Researcher: The target is a death-on-curing family toxin from a type II toxin-antitoxin system of Methanoregula sp., possibly just one domain of it.

Target sequence: MSDLSVERVVVIHNDIIEEYGGERGVRDLATIENLIYYRLDCKGTIFYKASIVLHSICTEHPFIDGNKRTAFVVADNLLKDGGYCIQTSNDEVVKFMLEVAQYTHTIASVEKWIKENAFLQTA

The binder is a nanobody, numbered sequentially along its chain rather than by an antibody scheme.

Starting sequence: QVQLQESGGGLVQPGGSLRLSCAASGSINSGDMVGWYRQAPGKQREPVAISSPGGKTSYAEPVKGRFTISRDNAQNKVYLQMNSLKPEDTAVYYCWLLGSTGSTGSWGQGTQVTVSS

Computed backbone of the complex, before any changes:
Amino acid sequence: MSDLSVERVVVIHNDIIEEYGGERGVRDLATIENLIYYRLDCKGTIFYKASIVLHSICTEHPFIDGNKRTAFVVADNLLKDGGYCIQTSNDEVVKFMLEVAQYTHTIASVEKWIKENAFLQTA
Amino acid sequence: QVQLQESGGGLVQPGGSLRLSCAASGSINSGDMVGWYRQAPGKQREPVAISSPGGKTSYAEPVKGRFTISRDNAQNKVYLQMNSLKPEDTAVYYCWLLGSTGSTGSWGQGTQVTVSS
Repeated sequence: MSDLSVERVVVIHNDIIEEYGGERGVRDLATIENLIYYRLDCKGTIFYKASIVLHSICTEHPFIDGNKRTAFVVADNLLKDGGYCIQTSNDEVVKFMLEVAQYTHTIASVEKWIKENAFLQTA
Repeated sequence: QVQLQESGGGLVQPGGSLRLSCAASGSINSGDMVGWYRQAPGKQREPVAISSPGGKTSYAEPVKGRFTISRDNAQNKVYLQMNSLKPEDTAVYYCWLLGSTGSTGSWGQGTQVTVSS
């Protein structure tokens, strides 16, 4: 089972809002709970689980603000639990997250993008 | 369901080199992630090197600069060139392939590498 929890997701959101602005808050706690307790309770690799997290938070908007950035940071944190990280330019991250937010990606295409940009953590 | 078989392990002196090969029973596609993991006695299996879709590679810190992963998709093979071997590199080395979304990936049976001082 991953170390990702509802509390950890909310803490990441709070940190994102503190750093980048916007309105703090959970709009739909049930979405976060379903993600953590049911959707991530599956057999896939950390890459698949990260794709579920990224896609769910980005498209289902469980937070008032900061859903795109929170989605990316939570997914990257989950990869780090497995010894990986996403490593690409900030411009590419922004472009991709906008595409996901516009409903142009599936969980499968998000997993493909994550695999293309996954690196082993250094030091 | 792709089956993987490693070869090329063995006993080598410190400072020596080995080249591991991994033969896949099915196609390795450009969109697949492939890699090598290792497991030393009493330790958890750890990633060593990966080749991401699109040709990017990355390495665990202890092996950076000494190990090189490569892939030959046409021959359904993955390689790990291991240079400047150290006793700390002693482990069973596993080939790994992740192709299908949502899958757990495919693992080889492992090949023993022993670096004796």

Where does it sit?

Modeller: Against the target's C-terminal helix and strand, the nearby Tyr84, and the stretch from Lys43 to Tyr48. Every structure and outcome here is a prediction, with no measured binding behind it.

Researcher: Take Leu98Ala/Ser103His, in the binder's CDR3. Leu98 rests against target Thr45, Phe47 and Lys115, while Ser103 grazes Gly44 and Thr45. How does the variant compare with the start?

Modeller: It is predicted to bind better, and both mutations stay. His103 makes a backbone-to-backbone hydrogen bond with target Thr45 and lies against Tyr48, while Ala98 keeps little contact. Binder Ile50 gains target Phe119, though Thr101 loses target Ala108 and Gly102 its bond to Glu111. The loop seems to resettle, but neither mutation can be credited alone.

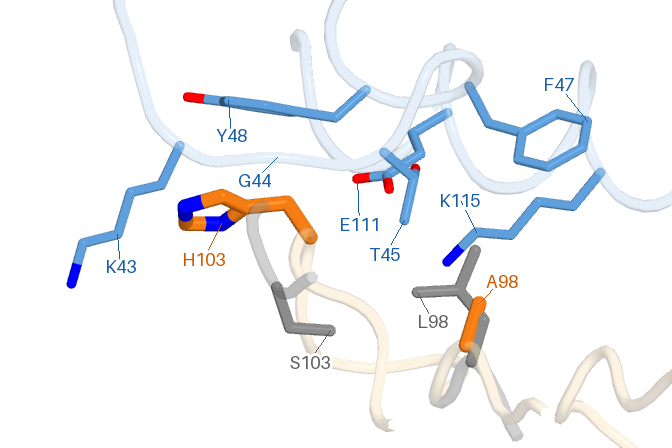
Leu98Ala/Ser103His near target Thr45, Phe47, Tyr48 and Lys115, with old side chains gray, new ones orange and target residues blue. Each close-up shows one of several predicted models, with close polar atoms joined by dashes; the discussion ignores those that don't recur across predictions.

Researcher: Ser58, in CDR2, touches target Phe119 and hydrogen-bonds to the Leu120 backbone. What is expected of Ser58His?

Modeller: Binding is likely much impaired relative to the best design so far. No reliable pose emerges. A ring may be too bulky where serine fits close to the target strand.

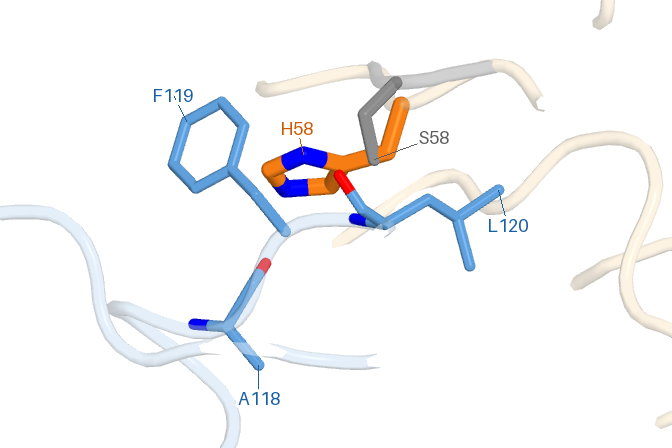
Ser58His laid onto the earlier design's pose, beside target Ala118, Phe119 and Leu120.

Researcher: Ser52, also in CDR2, hydrogen-bonds to the backbone of target Ala118. What is your verdict on Ser52Asn?

Modeller: Favourable; predicted binding goes up, and Asn52 is kept. It bonds to the backbones of both target Glu116 and Ala118, and binder His103 gains a hydrogen bond to target Glu111. The longer amide, able to donate and accept, probably bridges backbone groups that serine cannot span.

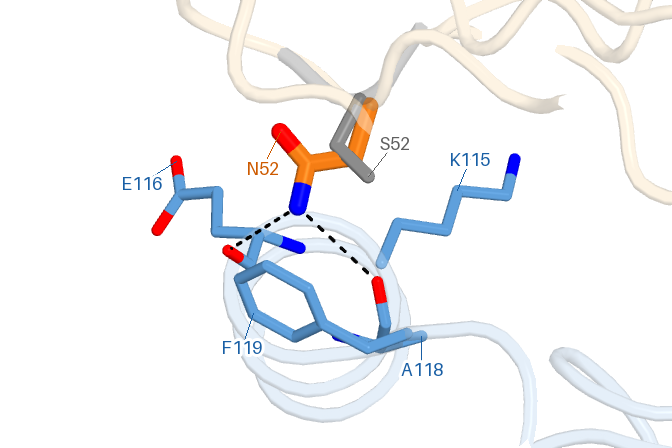
Ser52Asn with target Lys115, Glu116, Ala118 and Phe119.

Researcher: Thr57 in CDR2 only brushes target Phe119, and Gly102 in CDR3 now has no steady contact. Would binding suffer with Thr57Leu/Gly102Trp?

Modeller: Yes, severely, in the prediction, which finds no dependable arrangement for the complex. Tryptophan may crowd the loop or deny it a shape that glycine allows, but the leucine could also contribute.

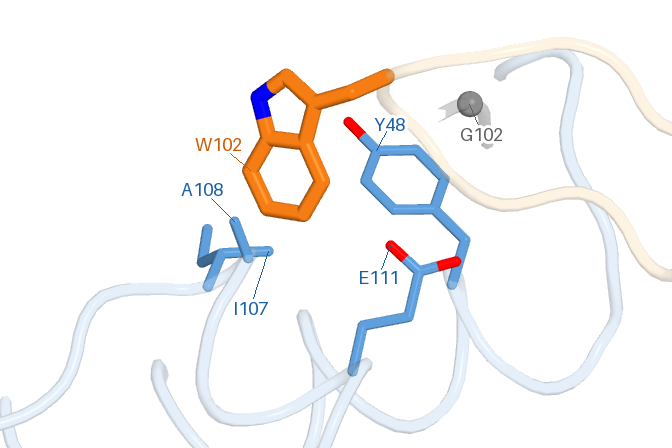
Gly102Trp laid onto the earlier design's pose, near target Tyr48, Ile107, Ala108 and Glu111.

Researcher: Gly54, in CDR2, has no lasting contact with the target. Would Gly54Arg bind any differently?

Modeller: Yes, more strongly, by prediction, so it joins the best design so far. Arg54 lies against target Glu116 and forms a salt bridge with it. A long, polar side chain seems to reach a partner that glycine leaves unused.

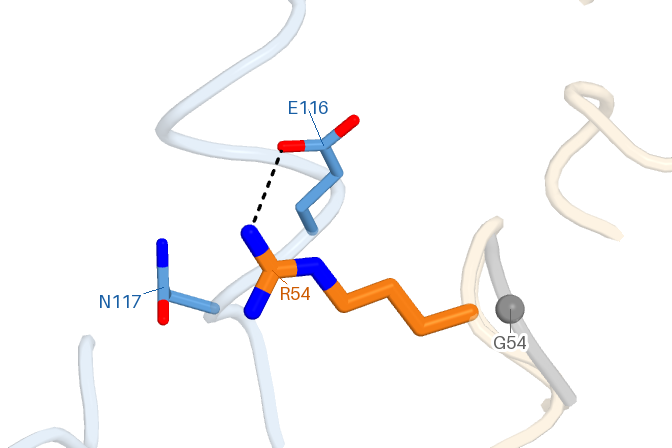
Gly54Arg with target Glu116 and Asn117.

Researcher: What is the outcome of Thr57Trp/His103Asn? Thr57 skims target Phe119, while His103 bonds to the Thr45 backbone and leans on Tyr48.

Modeller: A large predicted reduction. Trp57 finds no steady partner. Asn103 touches and hydrogen-bonds to target Tyr48, but the backbone link to Thr45 is gone. That may loosen CDR3, although the two mutations' effects cannot be separated.

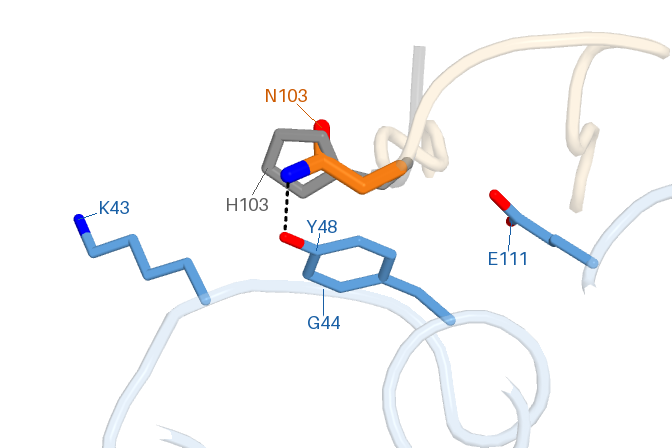
His103Asn with target Lys43, Gly44, Tyr48 and Glu111.

Researcher: How does Thr57Glu, replacing that same light contact with target Phe119, compare with the best design so far?

Modeller: It is predicted to bind comparably, and is not adopted. Glu57 makes no steady contact, so the threonine's light touch appears to be worth little.

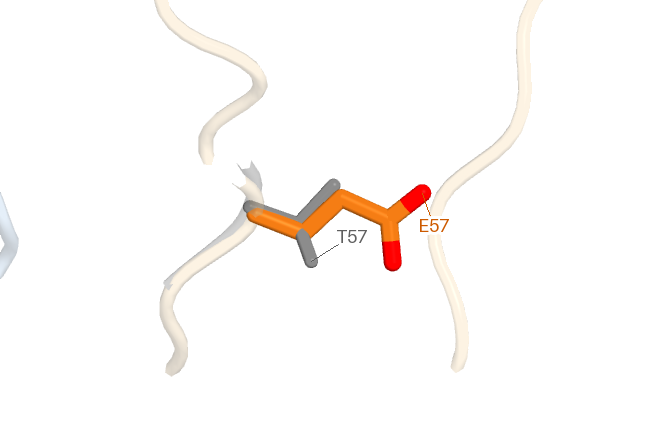
Thr57Glu, with no target residue close enough to be drawn.

Researcher: Arg54 rests on target Glu116 and pairs with its charge. What do you expect from Arg54Tyr?

Modeller: Binding is likely impaired. Tyr54 still touches Glu116, but the salt bridge disappears, as does binder Asn52's bond to target Ala118. A rigid ring may suit this acidic spot less well than a flexible polar chain.

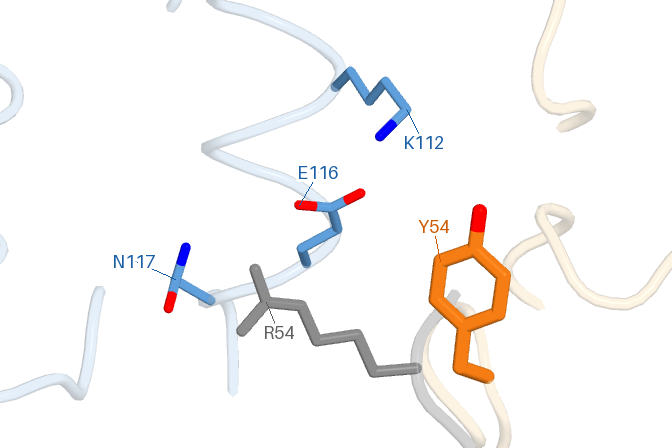
Arg54Tyr with target Lys112, Glu116 and Asn117.

Researcher: Ser58 contacts target Phe119 and the Leu120 backbone, and Gly102 now grazes Glu111 and Lys115. Your verdict on Ser58Lys/Gly102Asn?

Modeller: Very unfavourable; predicted binding drops sharply, with no trustworthy pose. Lysine may fit as poorly as histidine at 58, though Asn102 could share the blame.

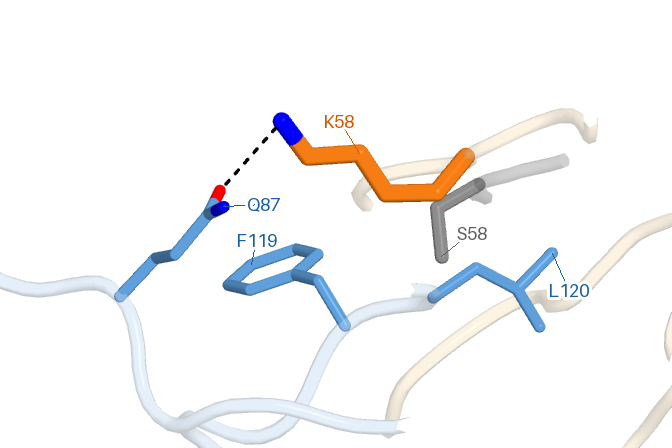
Ser58Lys with target Gln87, Phe119 and Leu120.

Researcher: Would binding suffer with Ser58Val/Gly99Trp? Ser58 has those same contacts, and the backbone of Gly99, in CDR3, hydrogen-bonds to target Lys115.

Modeller: Yes, it is expected to suffer badly, and the binder's placement becomes uncertain. Valine is branched and has no hydroxyl to offer the target backbone, while tryptophan adds considerable bulk. Either could be responsible.

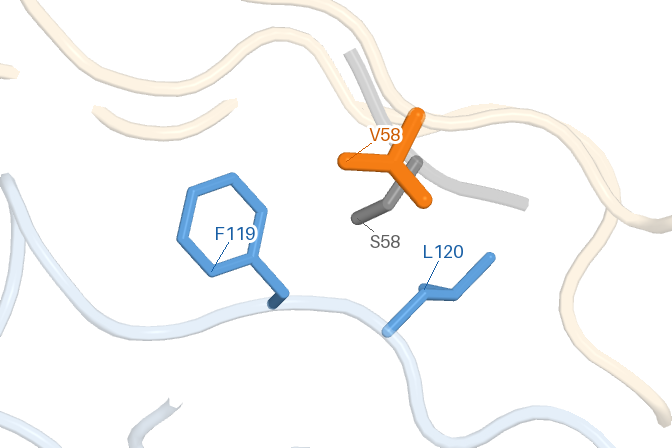
Ser58Val with target Phe119 and Leu120.

Researcher: Tyr59, in CDR2, makes only glancing contact with target Leu120. Would Tyr59Val change binding?

Modeller: No, the prediction is essentially the same, and tyrosine stays. Val59 touches Leu120 just as lightly, suggesting that the ring contributes little.

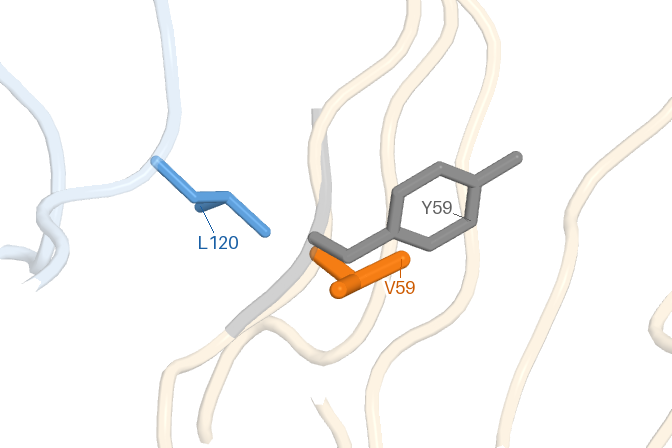
Tyr59Val with target Leu120.

Researcher: What about Ser58Gln/Tyr59Phe, where the serine engages target Phe119 and Leu120 and the tyrosine skims Leu120?

Modeller: A large reduction in predicted binding. Gln58 bonds to the backbones of target Ala118 and Leu120 and lies against Phe119 and Leu120, while Phe59 remains peripheral. However, binder Ile50 loses target Phe119, and Asn52 loses its bond to Ala118. Since 59 tolerates valine, I suspect the longer glutamine disturbs its neighbours. More contacts at one residue need not make a better interface.

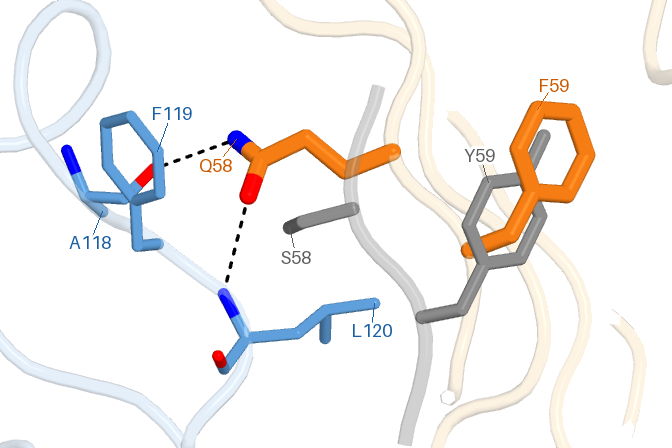
Ser58Gln/Tyr59Phe with target Ala118, Phe119 and Leu120.

Researcher: Gly102 brushes target Glu111 and Lys115. How does Gly102Phe compare with the best design so far?

Modeller: It is predicted to bind worse. Phe102 makes the same faint contacts, so these don't explain the drop. The loop may need glycine's flexibility, which would also fit the variants carrying tryptophan or asparagine here.

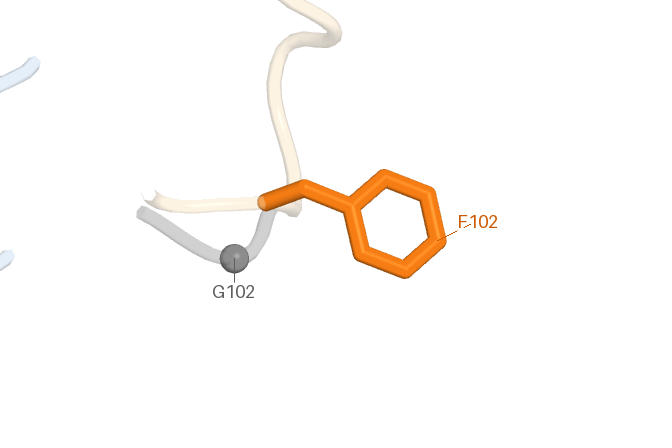
Gly102Phe, with no target residue near enough to be drawn.

Researcher: Lys56, in CDR2, lies against target Phe119. What is expected of Lys56Ile?

Modeller: Binding is likely comparable, and lysine is retained. Ile56 also covers Phe119, suggesting that the ring needs only a hydrocarbon surface, which either residue supplies. Binder Asn52 loses its bond to target Ala118, so that loss alone need not be costly.

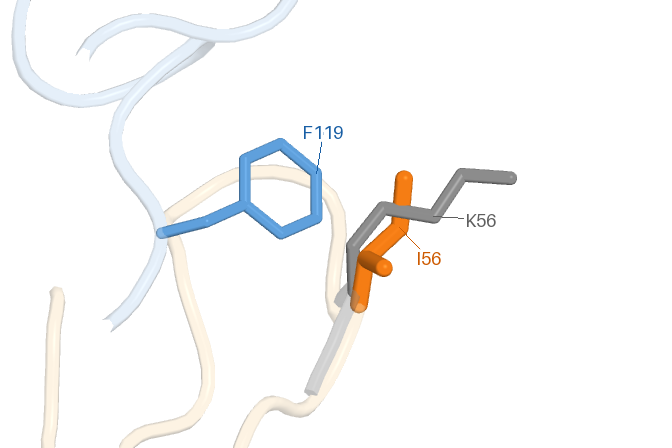
Lys56Ile with target Phe119.

Researcher: His103 has its backbone link to target Thr45 and its ring against Tyr48. Your verdict on His103Tyr?

Modeller: Unfavourable; predicted binding goes down. Tyr103 keeps both contacts and adds target Gly44, so the contacts offer no clear reason. The smaller histidine ring may simply fit better.

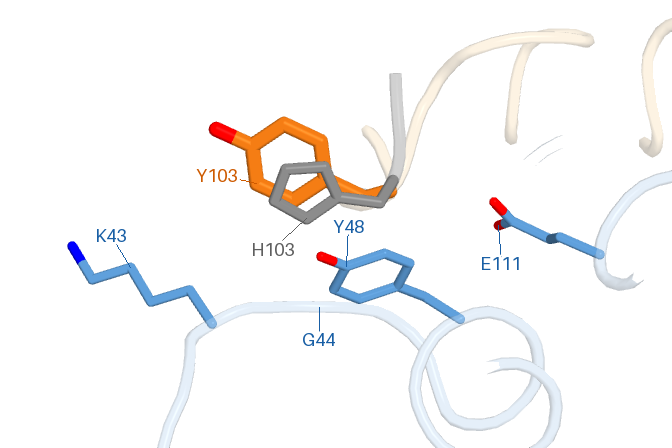
His103Tyr with target Lys43, Gly44, Tyr48 and Glu111.

Researcher: Gly105, in CDR3, scarcely meets target Thr45. Would binding suffer with Gly105Leu?

Modeller: Yes, heavily, according to the prediction. Leu105 gains nothing at Thr45, while binder Pro47 loses target Tyr84 and binder Trp96 loses target Phe47. The added side chain probably shifts the loop or the whole binder away from those aromatic residues.

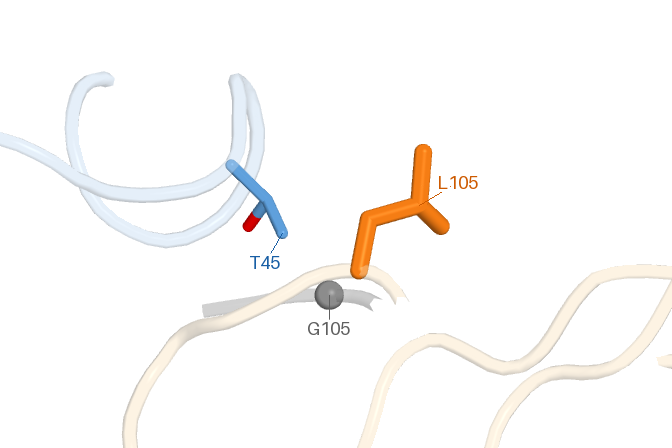
Gly105Leu with target Thr45.

Researcher: Arg54 forms its salt bridge with target Glu116, and Thr57 grazes Phe119. Would Arg54Gln/Thr57Asn bind any differently?

Modeller: No, it is predicted to bind about the same, and neither mutation is kept. Gln54 lies against Glu116 and hydrogen-bonds to its backbone. Asn57 has no steady contact, and binder Ile50 loses target Phe119. A neutral hydrogen bond can apparently stand in for the salt bridge, at least in this pairing.

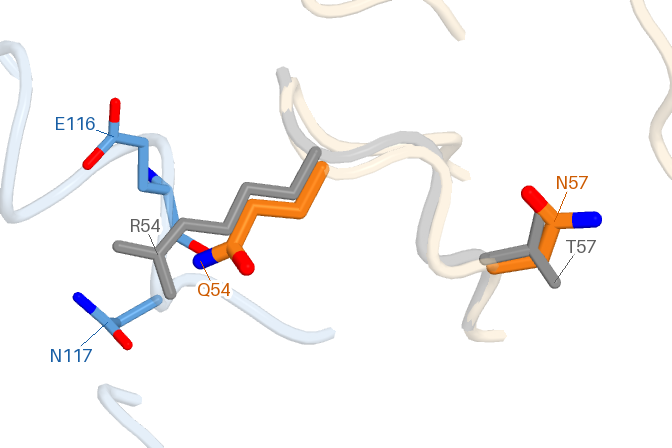
Arg54Gln/Thr57Asn with target Glu116 and Asn117.

Researcher: Met33, in CDR1, rests on target Phe47 and Lys115, and Arg54 engages Glu116. What is the outcome of Met33Ile/Arg54Gly?

Modeller: A large predicted reduction. Ile33 keeps methionine's partners, but Gly54 hardly reaches Glu116. Binder Asp32 gains a salt bridge to target Lys115, and Thr101 picks up target Tyr48 and Glu111. Meanwhile, binder Pro47 loses target Tyr84 and His103 loses Tyr48. Undoing the helpful arginine probably explains part of the drop, and the branched isoleucine may add to it.

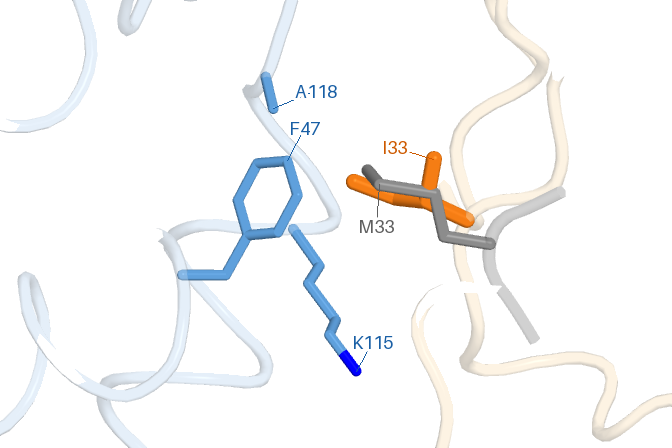
Met33Ile with target Phe47, Lys115 and Ala118.

Researcher: Tyr59 skims target Leu120, and Gly99 bonds through its backbone to Lys115. How does Tyr59Arg/Gly99Leu compare with the best design so far?

Modeller: It is predicted to bind better, and both mutations are carried forward. Arg59 still only brushes Leu120. Leu99 preserves the backbone bond to target Lys115, and binder Gly102 gains one to the same lysine. Leucine may settle CDR3 into a helpful shape, but neither mutation is tested alone.

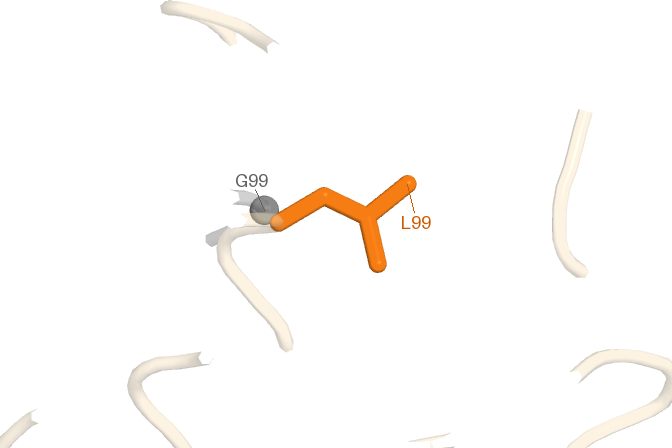
Gly99Leu, with no target residue close enough to be drawn.

Researcher: Which design is best overall?

Modeller: That one, carrying Ser52Asn/Gly54Arg/Tyr59Arg/Leu98Ala/Gly99Leu/Ser103His. It is predicted to bind far better than the start, with a confidently modelled interface.

Final sequence: QVQLQESGGGLVQPGGSLRLSCAASGSINSGDMVGWYRQAPGKQREPVAISNPRGKTSRAEPVKGRFTISRDNAQNKVYLQMNSLKPEDTAVYYCWLALSTGHTGSWGQGTQVTVSS

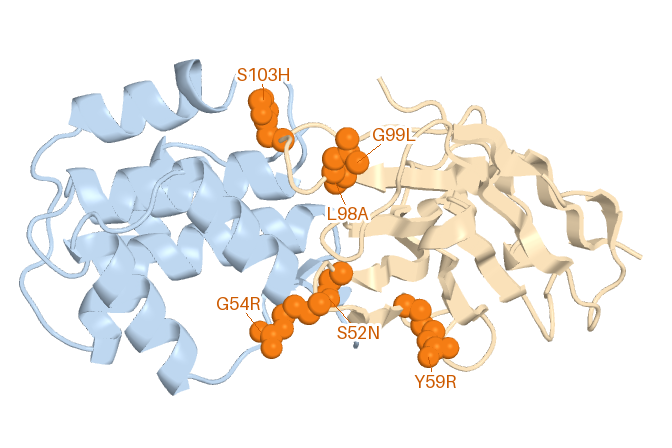
The whole final complex, with the target pale blue, the binder pale orange and side chains that differ from the start as orange spheres.

Researcher: So what does this target want from a binder?

Modeller: The predictions favour hydrogen bonds to its exposed backbone, surrounded by cover for its hydrophobic side chains. In CDR2, that means the small hydroxyl of Ser58 at target Leu120 and the amide of Asn52 at Glu116 and Ala118. Position 54 suits a long, flexible polar residue. Arginine still touches target Glu116 in the final model, though without the salt bridge.

In CDR3, the predictions favour His103 against target Thr45 and Tyr48, with the backbones of Leu99 and Gly102 holding target Lys115. Binder Met33 and Trp96 cover target Phe47. Binder Tyr37, Pro47 and Ile50 meet target Tyr84, and Ile50 and a hydrocarbon chain at 56 cover Phe119.

Binder positions 57 and 59 look more tolerant, although the variants with leucine or tryptophan at 57 fare poorly alongside other mutations. The predictions argue against enlarging Ser58, replacing His103, putting tyrosine or glycine at 54, or adding bulk at Gly102 and Gly105, however little those two glycines seem to touch.